# Nanobody replacements against an archaeal ankyrin repeat protein

The target was an ankyrin repeat domain-containing protein from Archaea.

Target sequence: MGKARLSEESLRKNILTFSSTGERERFESSMHDYLLSVGNAADLSMPLSTHDPRTPLLCAIAANSETFTKRLLELGVKPTKTELANAALNPRIRKILEARGFAFPR

Starting nanobody, numbered sequentially along the chain: QVQLQESGGGLEQAGDSLRLSCAASGLTVEDFGFGWFRQAPGKEREFVAYISTSGDSTYYTNSVKGRFTISRDNAKNTVYLQMNSLKPEDTAVYYCARVFFIDPDSLRFGYAYWGQGTQVTVSS

The predicted pose of the binder on its target:
């Protein structure tokens, strides 16, 4: 069983791409593999690219991924104001953040 | 492969009504936010209307408030723009897009997927 392994750079590009497209299964596969190589909150709080300000958490919210929204928060990622605002527009994602006591910007 | 296909445009007179449709394939409309955007000749594409995942939040550019209504039909996997009281300045190609990001301070949008658009022309 020999699947080609993607580089960290390719995983970051896939996460950005599939977050934008809403291809959730592909997003989650890439995020799963990315978290195997990048597992700490400081690195997971950084933008995925120098040309794109989106973080892993914003991408999980945009992909409507409850699984990876929860997992990033469990790993200690703190949502920014922008991430909270976007989470608020999706009731299922909103509930995940509410359960953890986060307040939403107006 | 994700596709959005706009339809329903046409030639109208000022004061007429028109409904645009955006049929999605490869993407479940219920799971995401969507917007309508328009581009008049020689101008940049501009935001018209947005509808959130739940449908509980909608936003409109000021020039269309009270005249245009964005909606969705999740069973048909389709987003709509009802355009009432049309004006010549509404003349444009109208595009539907999946919205993946909103900057709450500036109301700037990150969006993906464009169809070919549908032409709306309003004569005085």
């Amino acid at each position: 069983m020999g699947k080609a392994r993607l580089s960290e750079e390719s995983l970051r590009k896939n996460i950005l791409t599939f977050s934008s497209t809403g291809e959730r299964e592909r997003f989650e596969s890439s995020m799963h593999d990315y978290l195997l190589s990048v597992g700490n909150a400081a690195d997971l709080s950084m933008p995925l690219s120098t040309h794109d300000p989106r973080t892993p958490l914003l991408c999980a919210i945009a992909a409507n991924s409850e699984t990876f929204t929860k997992r990033l928060l469990e790993l200690g990622v703190k949502p920014t104001k922008t991430e909270l605002a976007n989470a608020a527009l999706n009731p299922r994602i909103r509930k995940i953040l509410e359960a953890r006591g986060f307040a939403f910007p107006r | 492969q994700v596709q959005l296909q706009e339809s329903g445009g046409g030639l109208e007179q000022a004061g007429d009504s028109l409904r645009l449709s955006c049929a999605a394939s490869g993407l479940t409309v219920e799971d995401f936010g969507f917007g309508w955007f328009r581009q008049a000749p020689g101008k940049e594409r501009e935001f018209v209307a947005y509808i959130s995942t739940s449908g509980d939040s909608t936003y409109y550019t000021n020039s269309v408030k009270g005249r245009f209504t964005i909606s969705r039909d999740n069973a048909k996997n389709t987003v709509y723009l009802q355009m009432n009281s049309l004006k010549p300045e509404d003349t444009a190609v109208y595009y539907c897009a999946r919205v993946f990001f909103i900057d709450p301070d500036s109301l700037r949008f990150g969006y993906a997927y464009w169809g070919q658009g549908t032409q709306v022309t309003v004569s005085s």

All structures and binding effects described here were computed, and none was measured.

## 1. Positions 27 and 31

The starting nanobody, as the first template, received L to F at position 27 and D to I at position 31, both in CDR1. L27 had grazed target T21, and the D31 backbone had hydrogen-bonded to target N64.

Computed binding fell sharply, and the pair was discarded. No reliable pose emerged to show which replacement was responsible.

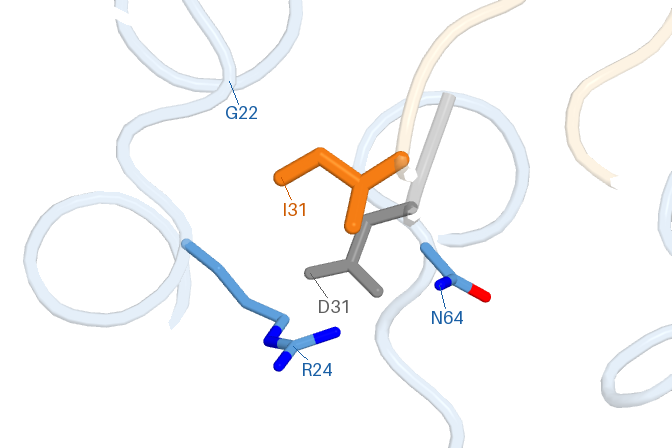
D to I at position 31 near target G22, R24 and N64, with the old side chain gray, the new one orange and target residues blue. Each close-up shows one of several predicted models, with close polar atoms joined by dashes; the text counts only contacts that most of the models share.

## 2. Positions 27 and 102

L to F at position 27, beside target T21, was paired with I to L at position 102 in CDR3. I102 had rested against target L89 and hydrogen-bonded through its backbone to target N86.

The pair was expected to hurt badly and was dropped. The binder could not be placed with confidence. Leucine matches isoleucine in size, so any cost at 102 probably involved branching.

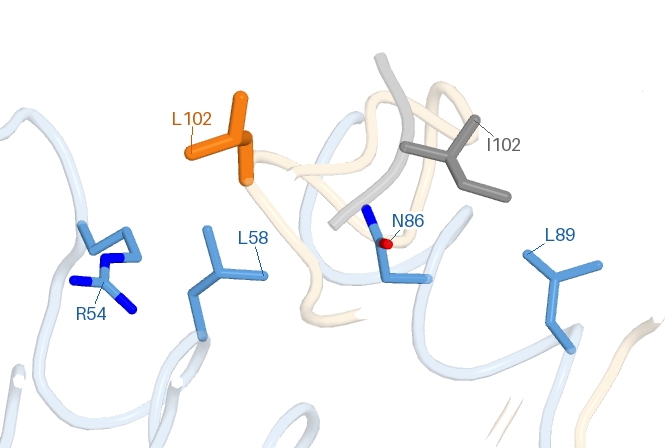
I to L at position 102, overlaid on the template's pose, with target N86 and L89.

## 3. Positions 54 and 98

This step combined S to F at position 54 in CDR2 with R to T at position 98 in CDR3. S54 had touched target P91, while R98 had hydrogen-bonded to the target backbone at S19, S20 and A62.

The replacements were predicted to destabilize the complex severely, so the template stood. The pose was uncertain, but threonine is probably too short to reproduce arginine's bonds.

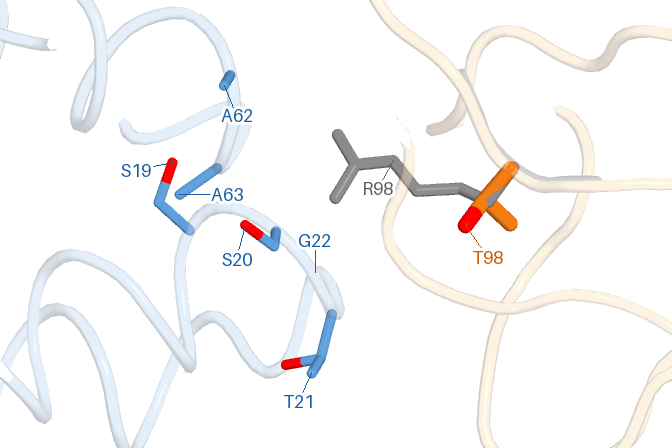
R to T at position 98, overlaid on the template's pose, with target S19, S20 and A62.

## 4. Positions 50 and 59

CDR2 received Y to E at position 50 and Y to K at position 59. Both tyrosines had lightly brushed target L89.

Computed binding dropped steeply, and neither replacement was kept. Although no dependable pose resulted, charged groups plausibly made poor neighbors for the target's leucine.

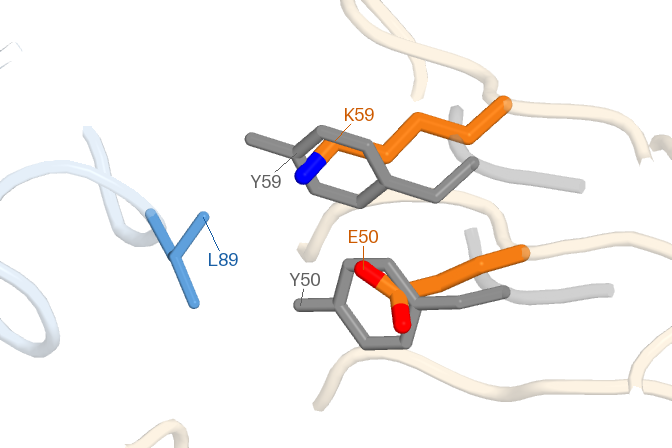
Y to E at position 50 and Y to K at position 59, with target L89.

## 5. Positions 32 and 112

F to W at position 32 came with A to Y at position 112. F32 had lain against target G22, and A112 had just reached target S20.

The modelled interface deteriorated, and the template was retained. Both side chains grew, so crowding was possible, but the pose was too uncertain to show it.

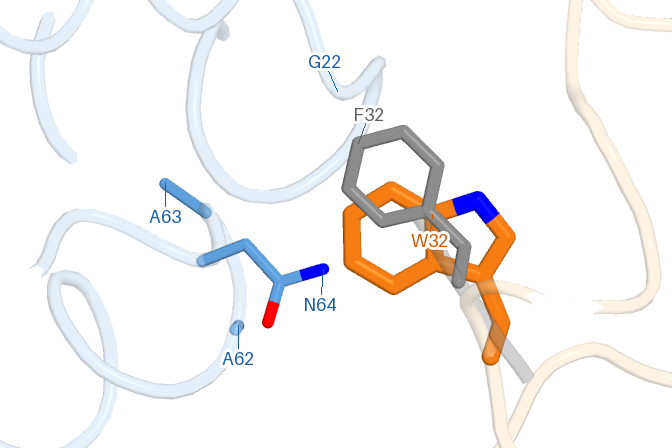
F to W at position 32, with target G22, A62, A63 and N64.

## 6. Positions 27 and 101

The replacements were L to Q at position 27 and F to Q at position 101. L27 had made marginal contact with target T21, as had F101 with target L58 and N86.

A large predicted loss of binding ruled out the pair, and no clear pose formed. Even light contacts may have benefited from hydrophobic side chains.

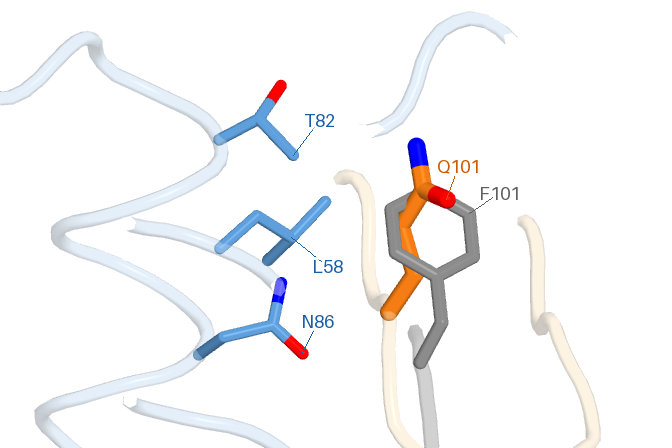
F to Q at position 101, with target L58, T82 and N86.

## 7. Positions 27 and 31

L to K at position 27 accompanied D to I at position 31. L27 had skimmed target T21, and D31 had made its backbone bond to target N64.

Computed binding went far down, with no trustworthy pose, and the pair was rejected. Every variant lacking L27 fared poorly, perhaps because leucine supported CDR1, but each carried a second replacement.

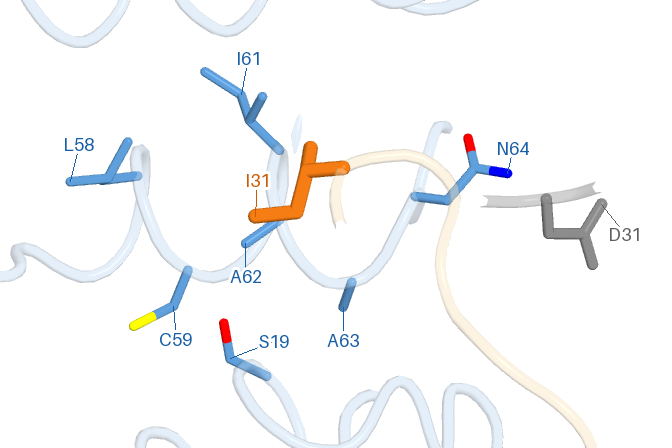
D to I at position 31, overlaid on the template's pose, with target A62, A63 and N64.

## 8. Positions 102 and 104

CDR3 received I to P at position 102 and P to Y at position 104. I102 had engaged target N86 and L89, and P104 had sat against target A85.

The modelled interface deteriorated greatly, leaving the template in place. The pose was unresolved. Proline restricts the backbone and lacks an amide hydrogen, so relocating it may have distorted the loop.

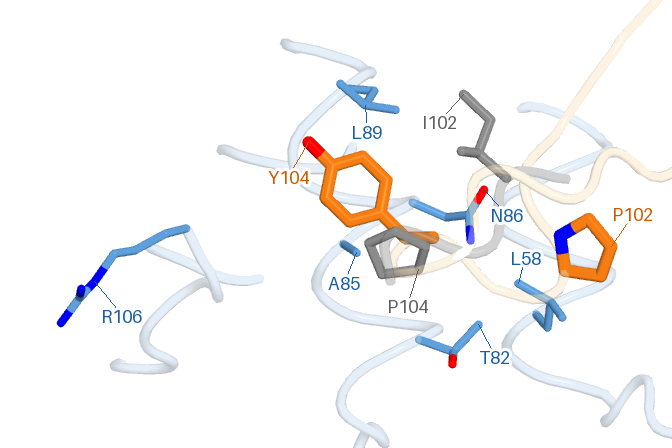
I to P at position 102 and P to Y at position 104, with target A85, N86 and L89.

## 9. Positions 98 and 100

R to V at position 98 was tried with F to E at position 100. R98 had bonded to the target backbone at S19, S20 and A62, and F100 had leaned on target S20 and R54.

The pair was expected to hurt severely and was set aside. No credible pose was found. Like threonine in step 3, valine presumably could not replace arginine's hydrogen bonds.

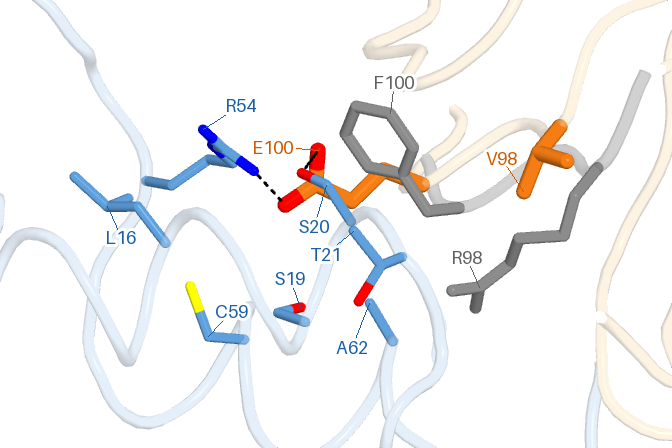
R to V at position 98 and F to E at position 100, with target S19, S20, R54 and A62.

## 10. Positions 100 and 101

This step made F to V at position 100 and F to W at position 101. F100 had contacted target S20 and R54, whereas F101 had only grazed target L58 and N86.

Computed binding went up, and the variant became the template. V100 still touched target S20, and W101 lay against target P53, R54 and L58, although binder D31 lost its bond to target N64. The broad indole probably covered this patch better, perhaps helped by a smaller neighbor, but the contributions were not separated.

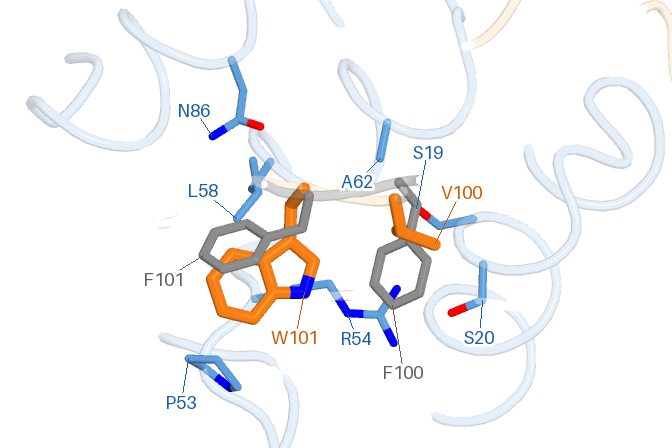
F to V at position 100 and F to W at position 101, with target S20, P53, R54 and L58.

## 11. Positions 54 and 100

S to K at position 54 was combined with V to T at position 100. S54 had rested on target P91, and V100 on target S20.

The combination was predicted to destabilize the complex and was not kept. T100 preserved its contact, but K54 found no stable partner and binder T53 left target N90. This suggested that the long, charged lysine disturbed CDR2, without excluding a cost from threonine.

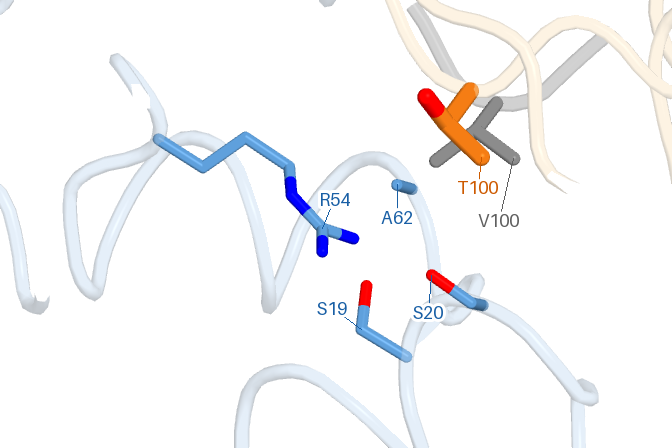
V to T at position 100, with target S19, S20, R54 and A62.

## 12. Positions 32 and 113

The template received F to Y at position 32 and Y to S at position 113. F32 had touched target G22, and Y113 target T21.

The modelled interface improved, and both replacements were carried forward. Y32 contacted target G22 and A63 and hydrogen-bonded to the G22 backbone, while S113 made no lasting contact. Binder D31 regained its bond to target N64 and formed a salt bridge with target R24. Binder W114 reached target T21, and binder A112 left target S20. The hydroxyl added at 32 plausibly helped by bonding without sacrificing the ring.

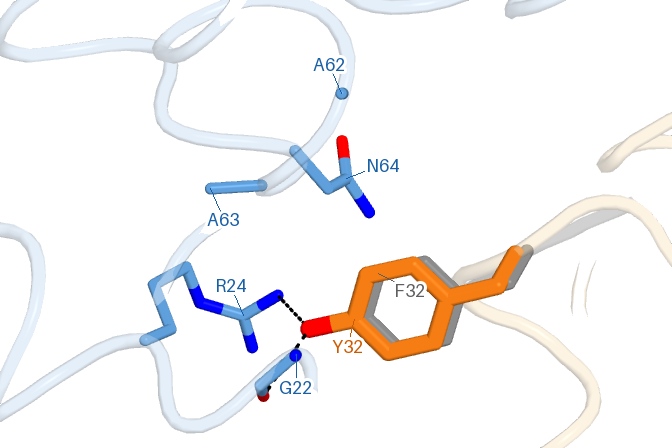
F to Y at position 32, with target G22, R24, A63 and N64.

## 13. Positions 53 and 102

T to A at position 53 came with I to V at position 102. T53 had lain against target N90, and the I102 backbone had bonded to target N86.

Computed binding declined heavily, so the template stood. Both contacts survived, and binder A112 regained target S20, but binder D31, P104 and W114 lost their respective interactions with target N64, T82 and T21. The smaller side chains may have shifted how the binder sat.

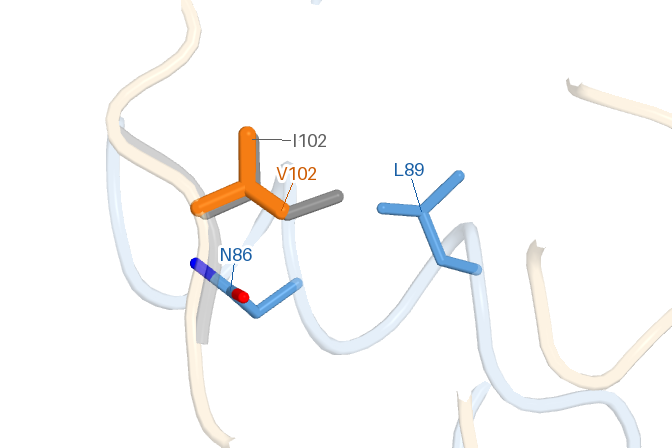
I to V at position 102, with target N86 and L89.

## 14. Positions 102 and 113

I to V at position 102 was next paired with S to Y at position 113. I102 had bonded to target N86, while S113 had lacked a consistent partner.

Strong destabilization was predicted, and the pair was dropped. V102 kept the backbone bond, and Y113 found no steady contact. Binder T53 gained a backbone bond to target L89, but binder D31 and P104 again lost their interactions with target N64 and T82. These repeated losses cast suspicion on valine, though it was never tested alone.

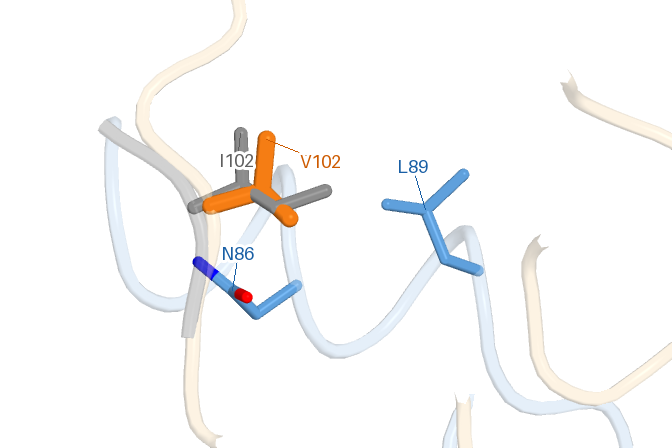
I to V at position 102, beside target N86 and L89.

## 15. Positions 33 and 113

G to V at position 33 in CDR1 accompanied S to Y at position 113. Neither old residue had touched the target consistently.

The pair was expected to help and entered the template. V33 met target L89, as did binder Y50 and Y59, and binder T53 bonded to that leucine backbone to backbone. The restored Y113 lay against target T21 and hydrogen-bonded to its backbone. Binder D31, V100 and W114 lost interactions with target N64, R54 and T21, respectively. Valine probably completed a hydrophobic cluster, while step 14 suggested that tyrosine's contribution depended on its surroundings.

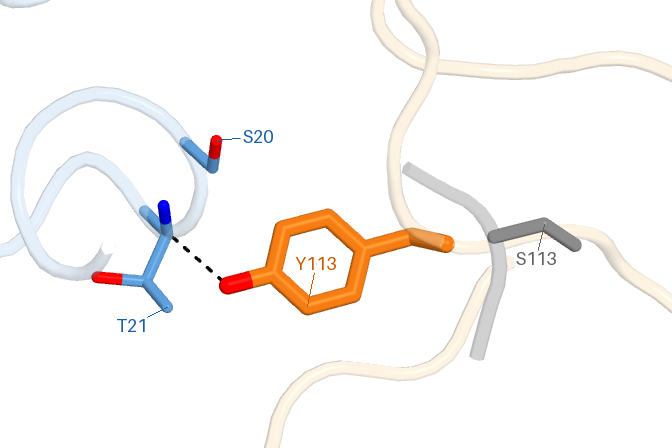
S to Y at position 113, with target S20 and T21.

## 16. Positions 54 and 101

The replacements were S to A at position 54 and W to R at position 101. S54 had touched target P91, and W101 had covered target P53, R54 and L58.

Computed binding went down sharply, and neither was adopted. A54 kept its contact, but R101 instead touched target L89 and made a backbone bond to target N86. Binder D31 recovered its bond to target N64, while binder Y113 lost its bond to target T21. Losing the indole was the likely cost, possibly compounded by repulsion from target R54.

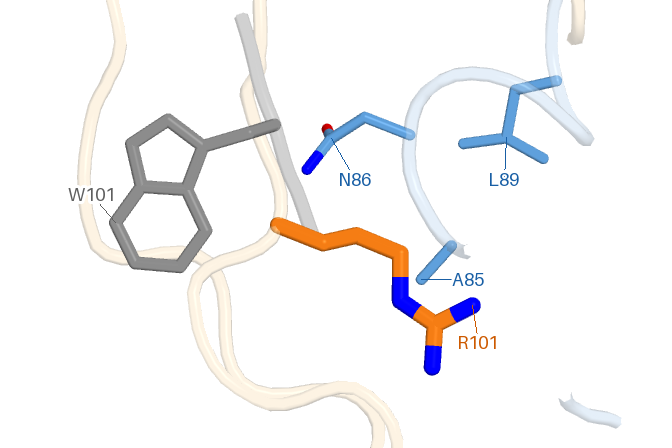
W to R at position 101, with the template overlaid on the new pose, near target A85, N86 and L89.

## 17. Positions 56 and 101

D to E at position 56 was tried with W to P at position 101. D56 had brushed target P91, and W101 had occupied the target patch of P53, R54 and L58.

The modelled interface deteriorated severely, and the template was kept. E56 had no stable contact, and P101 moved to target N86 and L89. Binder V2 gained target T21 and E23, and binder V100 traded target S20 for A62. Binder I102 lost its bond to target N86, and binder P104 left target T82. CDR3 had apparently rearranged without its aromatic anchor.

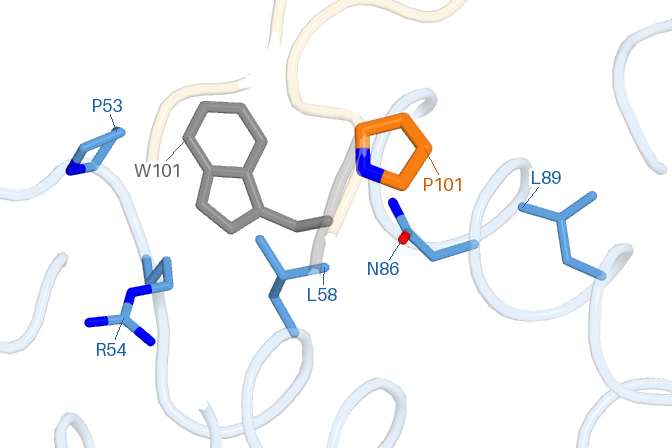
W to P at position 101, with target P53, R54, L58, N86 and L89.

## 18. Positions 50 and 105

Y to D at position 50 was combined with D to E at position 105. Y50 had pressed against target L89, and D105 had formed a salt bridge with target K81.

The pair was predicted to destabilize the complex greatly and was discarded. D50 made no persistent contact, binder Y59 left target L89, and E105 only grazed target K81. Aspartate probably disrupted the hydrophobic cluster, and glutamate's extra length may have misaligned the salt bridge.

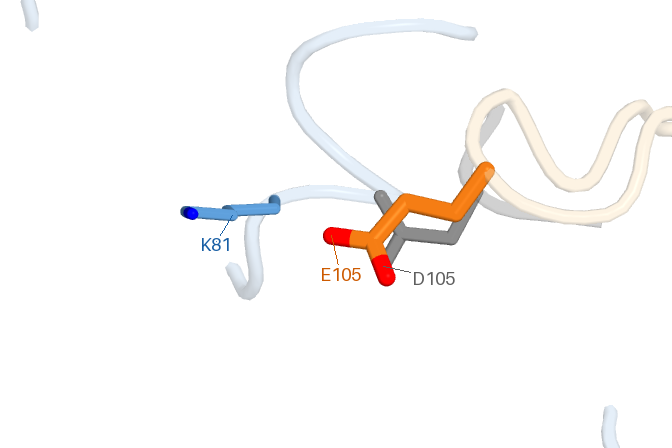
D to E at position 105, with target K81.

## The resulting design

The best design came from step 15, with computed binding far above that of the start. It carried F to Y at position 32, G to V at position 33, F to V at position 100 and F to W at position 101.

Final sequence: QVQLQESGGGLEQAGDSLRLSCAASGLTVEDYVFGWFRQAPGKEREFVAYISTSGDSTYYTNSVKGRFTISRDNAKNTVYLQMNSLKPEDTAVYYCARVVWIDPDSLRFGYAYWGQGTQVTVSS

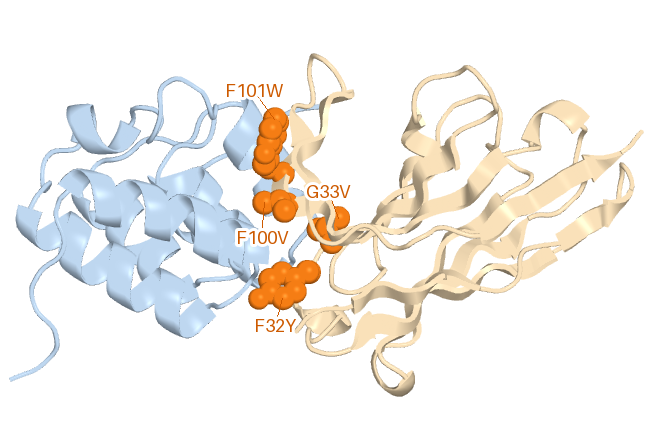
The final complex, with the target pale blue, the binder pale orange and side chains differing from the start as orange spheres.

## What the predictions favored

The predictions favored hydrophobic coverage of two target patches. Binder W101, beside a compact V100, covered target P53, R54 and L58. Binder V33, Y50, S52 and Y59 surrounded target L89, with the small T53 and S54 against target N90 and P91.

The favored hydrogen bonds largely addressed the target backbone: binder R98 reached S19, S20 and A62, binder Y32 reached G22, and binder Y113 reached T21. Aspartates at binder positions 31 and 105 paired with target R24 and K81. Binder I102 bonded through its backbone to target N86, and binder P104 fitted against target T82 and A85.

Because replacements came in pairs, the features to avoid remained inferences: charges near target L89 or P91, short side chains at binder position 98, nonaromatic residues at 101, and loss of binder L27. Even conservative replacements of binder I102 or D105 appeared only in designs with much lower computed binding.